A site made of a helix end, a loop and a strand edge asks a binder to do several things at once: cover nonpolar side chains, accommodate charged ones and pair with exposed backbone. Here the site belonged to a BON domain-containing protein from Ciceribacter, and the binder was a nanobody.

Target sequence: MPAERNAGTRSGDSREKTRDDALIADQVAAQLEQNPFLDPRSVSVSVEHRRVVLAGVVDTPEASLRAERDALSIEGVYACENRLEVGASESGRLRDG

Starting nanobody: EVQLVESGGGLVQPGGSLRLSCAASGFTISDYATSWVRQAPGKGLEWVSYISDDEGSTNYADSVKGRFTISRDNSKNTLYLQMNSLRAEDTASYYCARYDKDYRALDVWGQGTLVTVSS

Computed backbone of the complex, before any changes:
Amino acid sequence: MPAERNAGTRSGDSREKTRDDALIADQVAAQLEQNPFLDPRSVSVSVEHRRVVLAGVVDTPEASLRAERDALSIEGVYACENRLEVGASESGRLRDG
Amino acid sequence: EVQLVESGGGLVQPGGSLRLSCAASGFTISDYATSWVRQAPGKGLEWVSYISDDEGSTNYADSVKGRFTISRDNSKNTLYLQMNSLRAEDTASYYCARYDKDYRALDVWGQGTLVTVSS
């Protein structure tokens, strides 16, 4: 949670910060799987220092916006950098020759 | 229907102040933790500030500490963000959002209110 809770004693502070980013990445991926506006297999998620980077391809600008919200929705995320591309050219779009 | 509605955005000069409001309906705002989140034009979402359900904890992004204050009025079921010493980089759409009861994710978002800081 962004709010402080009693952190208590822990070993390996560096490992705990790495675990937090890994947990965030898993939670973002799970949130994207529930999103009906996109195919989660076309979106990659990386997290460092509680900052999420989304990359890949989605079909619409709305899907891109909703993916950003999915990422920022997860507790502990400070920011989302959106590198998603909208749409892809299909090989079947041939010029008549 | 559970809703959050932001208001109070507008055009303001650098160094100015604005107060944003976020009216909750369909639920009691004091039962939930809430945050303000912003998005600069063409940029990604950035968390701004948090207030716990009992108001015992507040927290701010480093970029706004000392300039912004989150608060709420439970009798009006409304969350506020007081923004002082505004800078051009504060230009963004501002959203209020509610955490679910397990504090794992934001589950209700407002539609946003635009703040433009420009000379």
């Amino acid at each position: 949670m962004p709010a402080e809770r009693n952190a208590g004693t822990r070993s390996g502070d560096s490992r705990e910060k790495t675990r937090d980013d890994a947990l965030i990445a898993d939670q973002v991926a799970a949130q994207l799987e529930q999103n009906p506006f996109l195919d989660p297999r076309s979106v990659s998620v990386s997290v460092e220092h509680r900052r999420v980077v989304l990359a890949g391809v989605v079909d619409t600008p709305e899907a891109s916006l909703r993916a950003e919200r999915d990422a920022l929705s997860i507790e502990g995320v400070y920011a989302c950098e959106n590198r998603l591309e909208v749409g892809a050219s299909e090989s079947g779009r041939l010029r008549d020759g | 229907e559970v809703q959050l509605v932001e208001s109070g955005g507008g055009l303001v000069q650098p160094g100015g102040s604005l107060r944003l409001s976020c009216a909750a309906s369909g639920f009691t705002i004091s039962d939930y933790a809430t945050s303000w989140v912003r998005q600069a034009p063409g940029k990604g979402l950035e968390w701004v500030s948090y207030i716990s359900d009992d108001e015992g904890s507040t927290n701010y992004a480093d970029s706004v500490k000392g300039r912004f204050t989150i608060s709420r009025d439970n009798s009006k079921n409304t969350l506020y963000l007081q923004m002082n010493s505004l800078r051009a980089e504060d230009t963004a759409s501002y959203y209020c959002a509610r955490y679910d009861k397990d504090y794992r994710a934001l589950d209700v978002w407002g539609q946003g209110t635009l703040v433009t800081v420009s000379s």

Nothing was measured: the structures were computed, and every binding outcome was inferred from them. Numbering runs sequentially along each chain, without an antibody scheme.

At the start, the binder's framework lay against the target's Glu68, Arg69, Leu72, Tyr78 and Cys80, while its CDR3 loop met Ser73 and Glu75. Each design was built on and compared with the baseline, meaning the best so far. Substitutions always refer to the binder.

The first design was L106D. Leu106, in CDR3, had rested on the target's Ser73 and hydrogen bonded to it through its own backbone. My reading of the prediction was that L106D weakened binding greatly. No reliable pose emerged, plausibly because a carboxylate is costly to bury where a nonpolar side chain fitted.

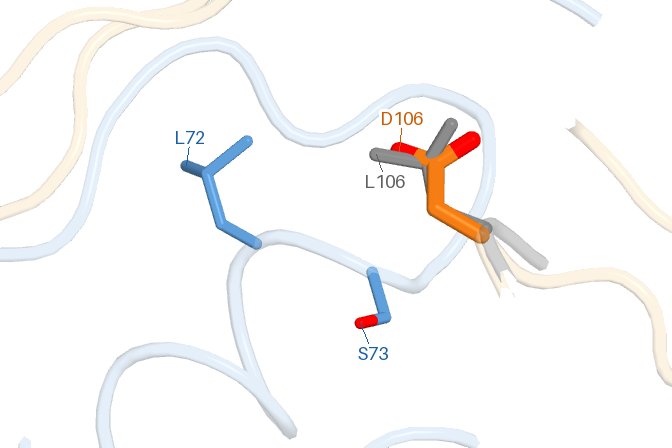
L106D beside the target's Leu72 and Ser73, with the old side chain gray, the new one orange and target residues blue. These views use one predicted model apiece and draw its polar contacts as dashes; a bond that most other predictions lack is treated as absent in the text.

Y50F/S57R changed two CDR2 residues, neither in steady contact with the target. Swapping in this pair left a predicted weaker binder, with no dependable placement. The contacts did not explain the loss, and neither substitution could be singled out.

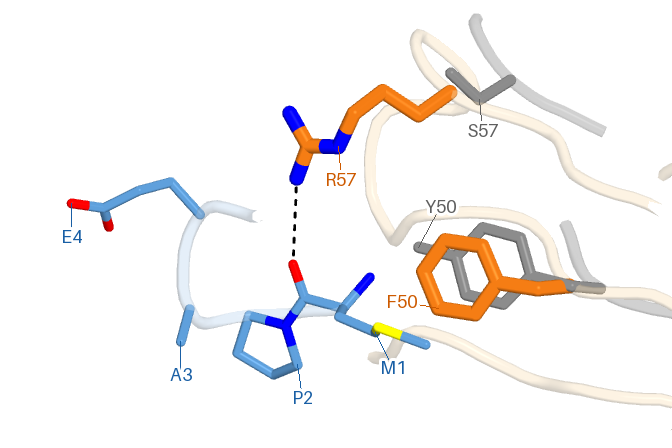
Y50F/S57R with target residues Met1 through Glu4.

Y50L/Y99F altered Tyr50 again, along with CDR3's Tyr99, which had leaned on the target's Glu75. This variant showed sharply reduced predicted binding and could not be placed with confidence. Losing a hydroxyl near an acid might have mattered, but so might shrinking residue 50.

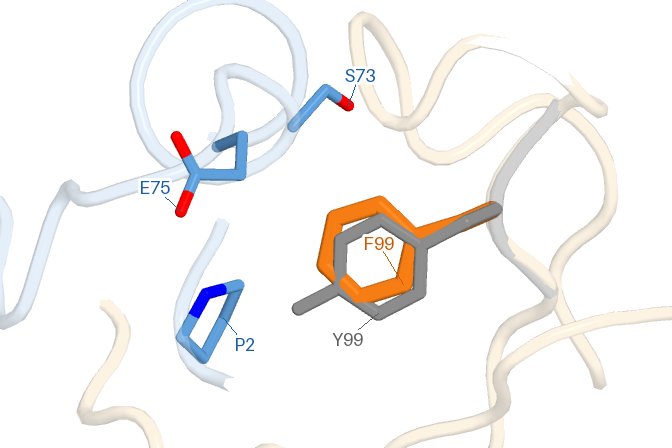
Y99F with the target's Pro2, Ser73 and Glu75.

Y50L/N59G combined the same leucine with removal of the Asn59 side chain, which had hydrogen bonded to the backbone of the target's Pro2. Following these substitutions, the binder was expected to bind much less tightly. Its pose was uncertain. Glycine could not supply that bond, though Y50L remained an equal suspect.

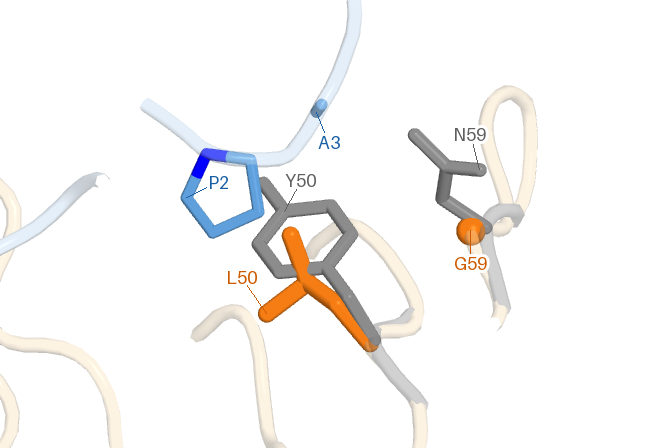
Y50L/N59G near the target's Pro2 and Ala3.

L106Q returned to the leucine lying on the target's Ser73. As far as predicted binding went, it was highly detrimental, and no convincing complex formed. Since glutamine is neutral, charge alone probably did not explain the aspartate result; the position seemed to need leucine's shape and nonpolar surface.

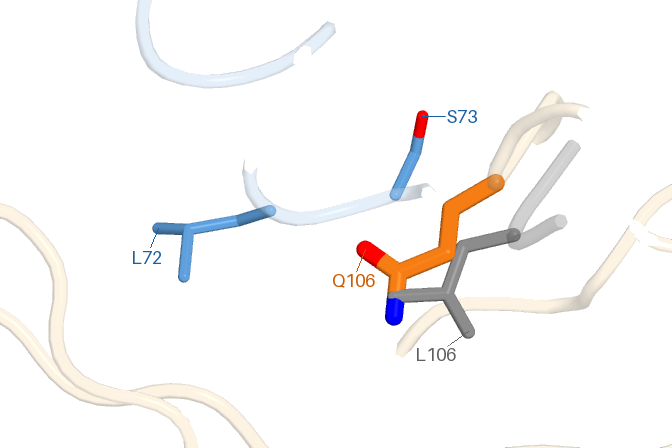
L106Q next to the target's Leu72 and Ser73.

Y99R/A105S replaced the CDR3 residues resting on the target's Glu75 and Ser73, respectively. In this model, the pair appeared to leave the binder better at binding, and it became the baseline. The pose shifted, and Arg99 formed a salt bridge with the target's Glu4 and a hydrogen bond to the Ser73 backbone. Ser105 only grazed the target's Gln31 and Ser73, while Leu106 lost its backbone-to-backbone bond with Ser73. A long cation plausibly suited this acidic neighborhood, although the substitutions were not separated.

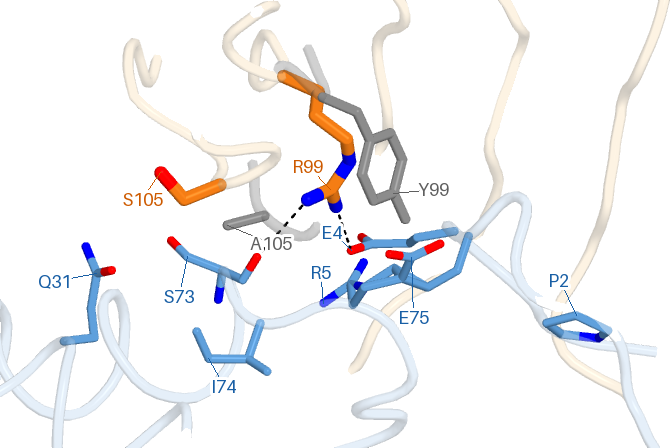
Y99R/A105S among target residues including Glu4, Gln31, Ser73 and Glu75.

S35D changed a CDR1 serine that had just brushed the target's Glu4. The prediction was that it strengthened binding greatly, so it was carried forward. Asp35 itself made no steady target contact, but the pose moved. The binder's Arg104 settled against Glu75, and Leu106 regained its backbone pairing with Ser73 while giving up another hydrogen bond to that residue. The benefit was presumably indirect, perhaps through how CDR3 was seated.

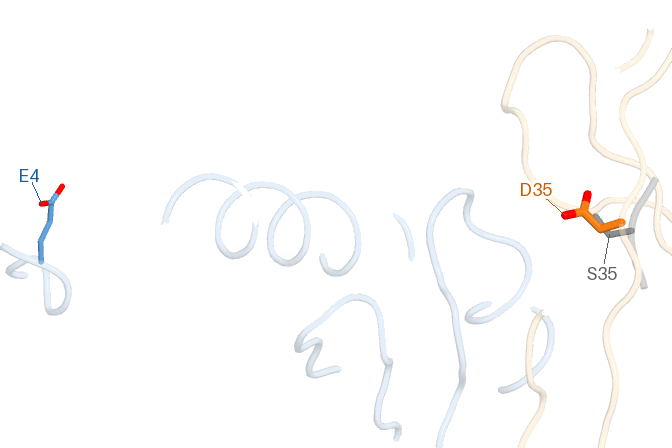
S35D with the target's Glu4.

R104K/L106Y replaced Arg104, by now lying against and salt bridged to the target's Glu75, and Leu106, on Ser73. Swapping these in gave a much weaker predicted binder without a trustworthy pose. Lysine kept the charge but lacked arginine's flat guanidinium group, and tyrosine may have been too bulky. Either could have been responsible.

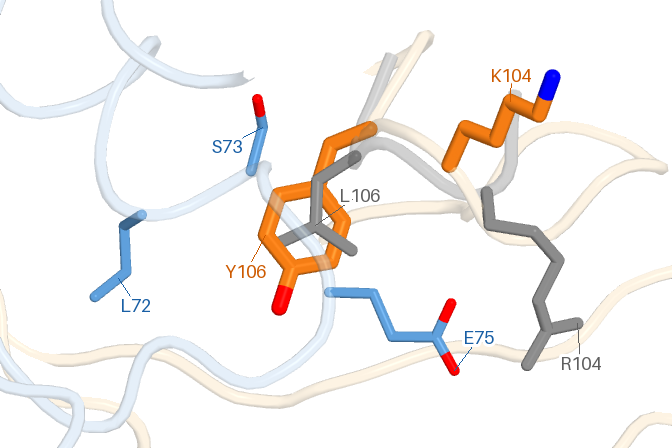
R104K/L106Y with the target's Leu72, Ser73 and Glu75.

S105Y/L106K changed neighbors that both sat against the target's Ser73. The variant showed greatly reduced modelled binding, despite new contacts. Tyr105 hydrogen bonded to the target's Gln31 and touched Ser73, and Lys106 bonded to the Leu72 backbone. However, residue 106 no longer paired backbones with Ser73, Arg99 lost its bond to Ser73, and Arg104 lost its salt bridge to Glu75. The new bonds apparently did not repay those losses.

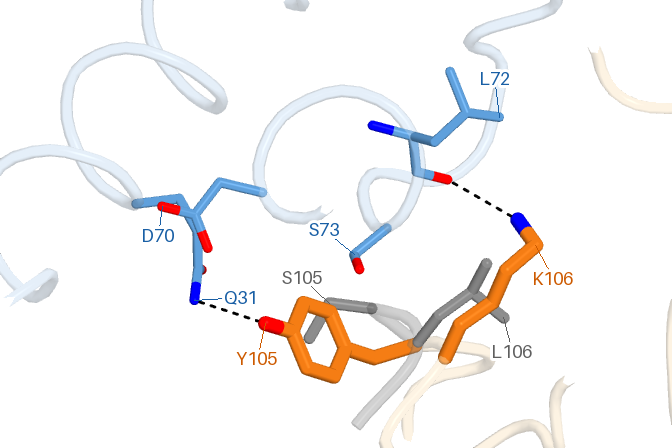
S105Y/L106K with the target's Gln31, Asp70, Leu72 and Ser73.

R104K/L106H again altered the binder's salt bridge partner for Glu75 and its leucine on Ser73. Following the change, binding was expected to be far looser, and the pose was unresolved. A polar ring may have been a poor substitute for leucine, but Lys104 once more confounded the comparison.

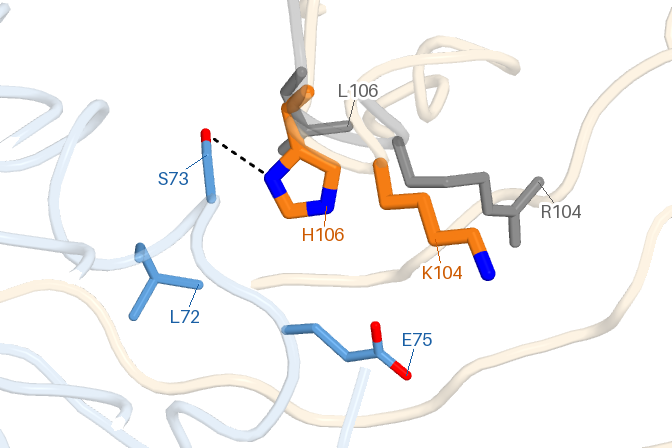
R104K/L106H beside the target's Leu72, Ser73 and Glu75.

R99I replaced an arginine that, in this baseline, bonded to the target's Ser73 backbone and lay along Glu75. For predicted binding it was severely detrimental, leaving no credible pose. This substitution isolated position 99, and suggested that arginine's reach, charge or hydrogen bonding mattered, since isoleucine offers none of them.

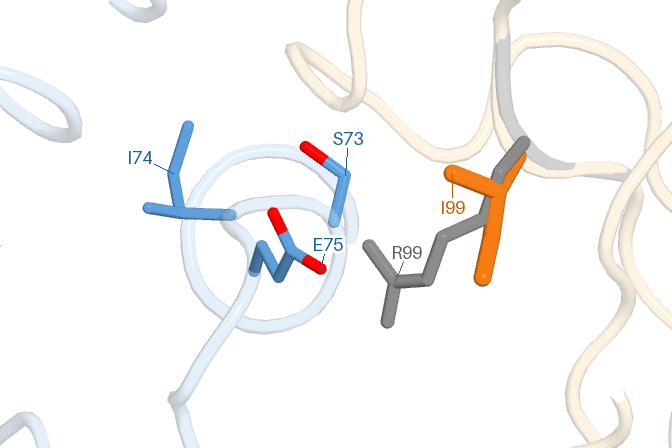
R99I with the target's Ser73, Ile74 and Glu75.

R99Y/S105R put the original tyrosine back in place of that arginine and introduced another where Ser105 had touched the target's Ser73. In the model, this left the binder far worse at binding, with no settled orientation. A positive charge elsewhere in CDR3 apparently could not stand in for Arg99, though Arg105 may have caused trouble of its own.

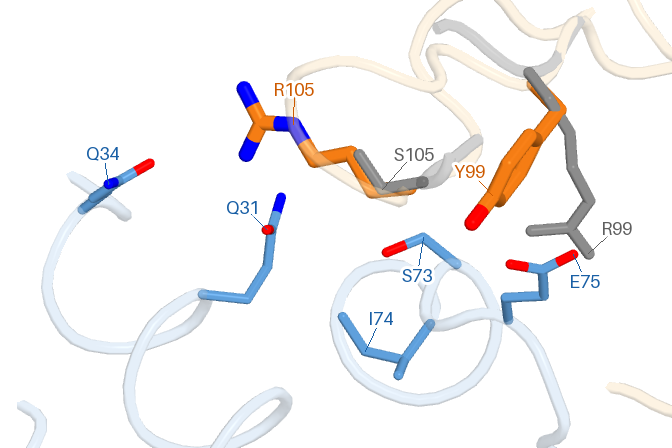
R99Y/S105R with target residues including Gln31, Gln34, Ser73 and Glu75.

R99Y/R104M exchanged both arginines that contacted the target's Glu75. My reading of the computed result was that it weakened binding greatly. In a shifted pose, Tyr99 touched and hydrogen bonded to Glu75, and Met104 made a backbone bond to it. The salt bridge was gone, as was the bond from the binder's Leu45 backbone to the target's Glu68. Neutral contacts seemed a poor replacement for cations around this acid.

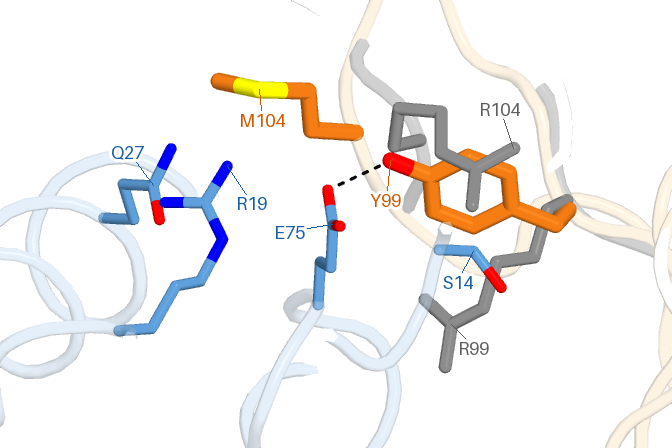
R99Y/R104M with the target's Ser14, Arg19, Gln27 and Glu75.

L106P acted on the leucine whose backbone paired with the target's Ser73. Swapping in proline produced a far weaker predicted binder that could not be positioned reliably. Proline has no amide hydrogen and restricts the backbone, so it probably disturbed the pairing as well as removing leucine's nonpolar reach.

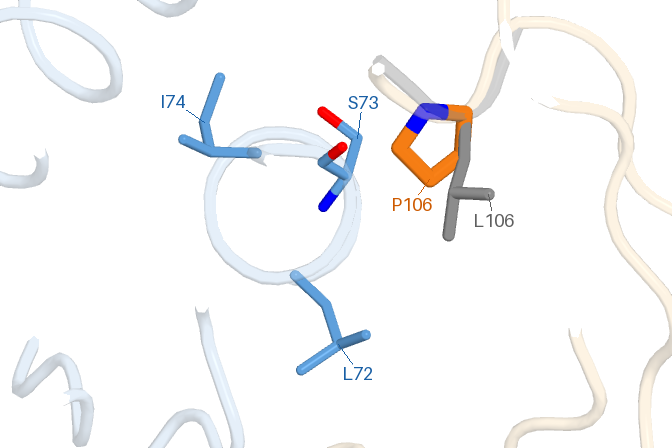
L106P against the target's Leu72, Ser73 and Ile74.

Y103K/S105V changed CDR3's Tyr103, which had no steady target contact, and Ser105, which lay on the target's Ser73. The variant showed improved predicted binding and became the baseline. The pose adjusted, with Val105 resting on Ser73 and Lys103 just reaching the target's Gln34. Valine may have offered a fuller nonpolar surface, but the contacts changed little and neither substitution could take the credit alone.

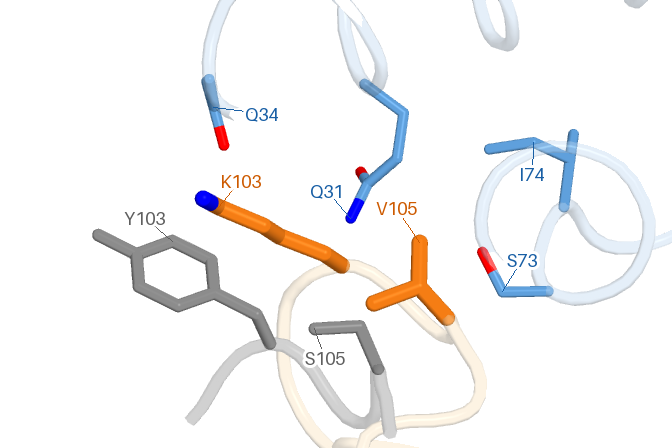
Y103K/S105V with the target's Gln31, Gln34, Ser73 and Ile74.

S57T/R99F altered Ser57, which had no lasting target contact, and Arg99, still engaged with the target's Ser73 and Glu75. Following these substitutions, much looser binding was predicted. The pose shifted, Thr57 stayed out of steady contact, and Phe99 lay against the target's Arg5 and Glu75 without bonding to Ser73. As with isoleucine, nonpolar bulk seemed unable to replace arginine.

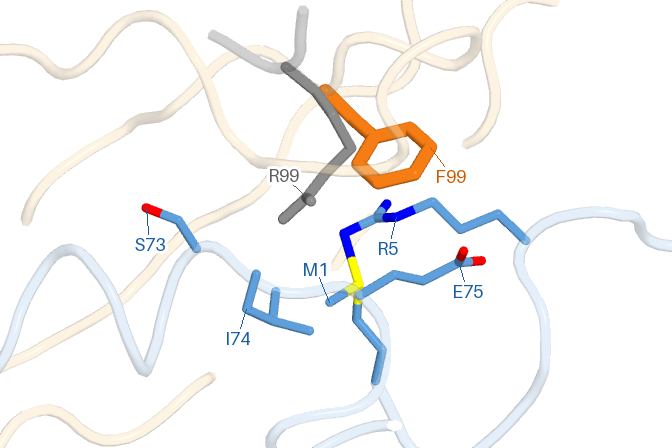
R99F with target residues including Arg5, Ser73 and Glu75.

Y50R/N59D replaced Tyr50, which now rested on the target's Glu4, and Asn59, which skimmed Pro2, Ala3 and Glu4. As far as predicted binding went, the pair was roughly neutral, and the baseline stayed. Arg50 made only glancing contact with the target's Glu75, and Asp59 made no steady contact. The old CDR2 contacts may have contributed little, or the substitutions may have offset each other.

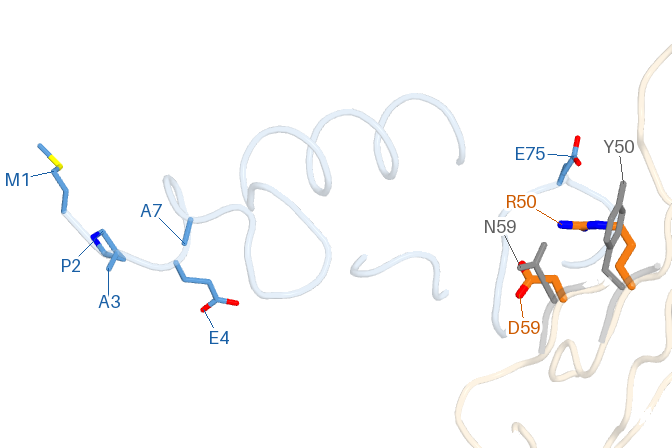
Y50R/N59D with target residues including Pro2, Ala3, Glu4 and Glu75.

The best design overall was therefore the Y103K/S105V variant, which differed from the start by S35D/Y99R/Y103K/A105V. Its modelled interface was confident and its predicted binding far better than the original's.

Final nanobody: EVQLVESGGGLVQPGGSLRLSCAASGFTISDYATDWVRQAPGKGLEWVSYISDDEGSTNYADSVKGRFTISRDNSKNTLYLQMNSLRAEDTASYYCARRDKDKRVLDVWGQGTLVTVSS

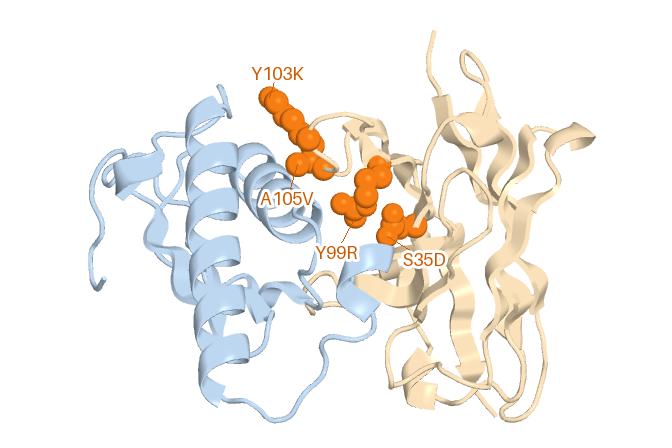
The whole final complex, with the target pale blue, the binder pale orange and side chains that differ from the start as orange spheres.

The predictions favored a binder whose framework covered the target's helix and paired with its backbone nearby. The binder's Val37, Leu45 and Trp109 lay on Leu72, Gln39 bonded to Glu68, and Leu45 and Trp47 paired backbones with Cys80 and Tyr78. These positions were never varied, nor was the binder's Lys65, which sat near the like charge of the target's Arg10.

In CDR3, the predictions favored leucine at 106, covering the target's Leu72 and Ser73 with its backbone free to pair, and a compact residue such as valine at 105. They favored arginine at 99, reaching the Ser73 backbone and Glu75, and at 104, salt bridged to Glu75, although 104 was never changed alone. Asp35 helped without steadily touching the target, and Lys103 was favored only in company with Val105. The things to avoid were polar or charged residues or proline at 106 and nonpolar replacements at 99, and probably also aromatics at either position, large side chains at 105 and any new contact gained at the expense of those with Ser73 and Glu75.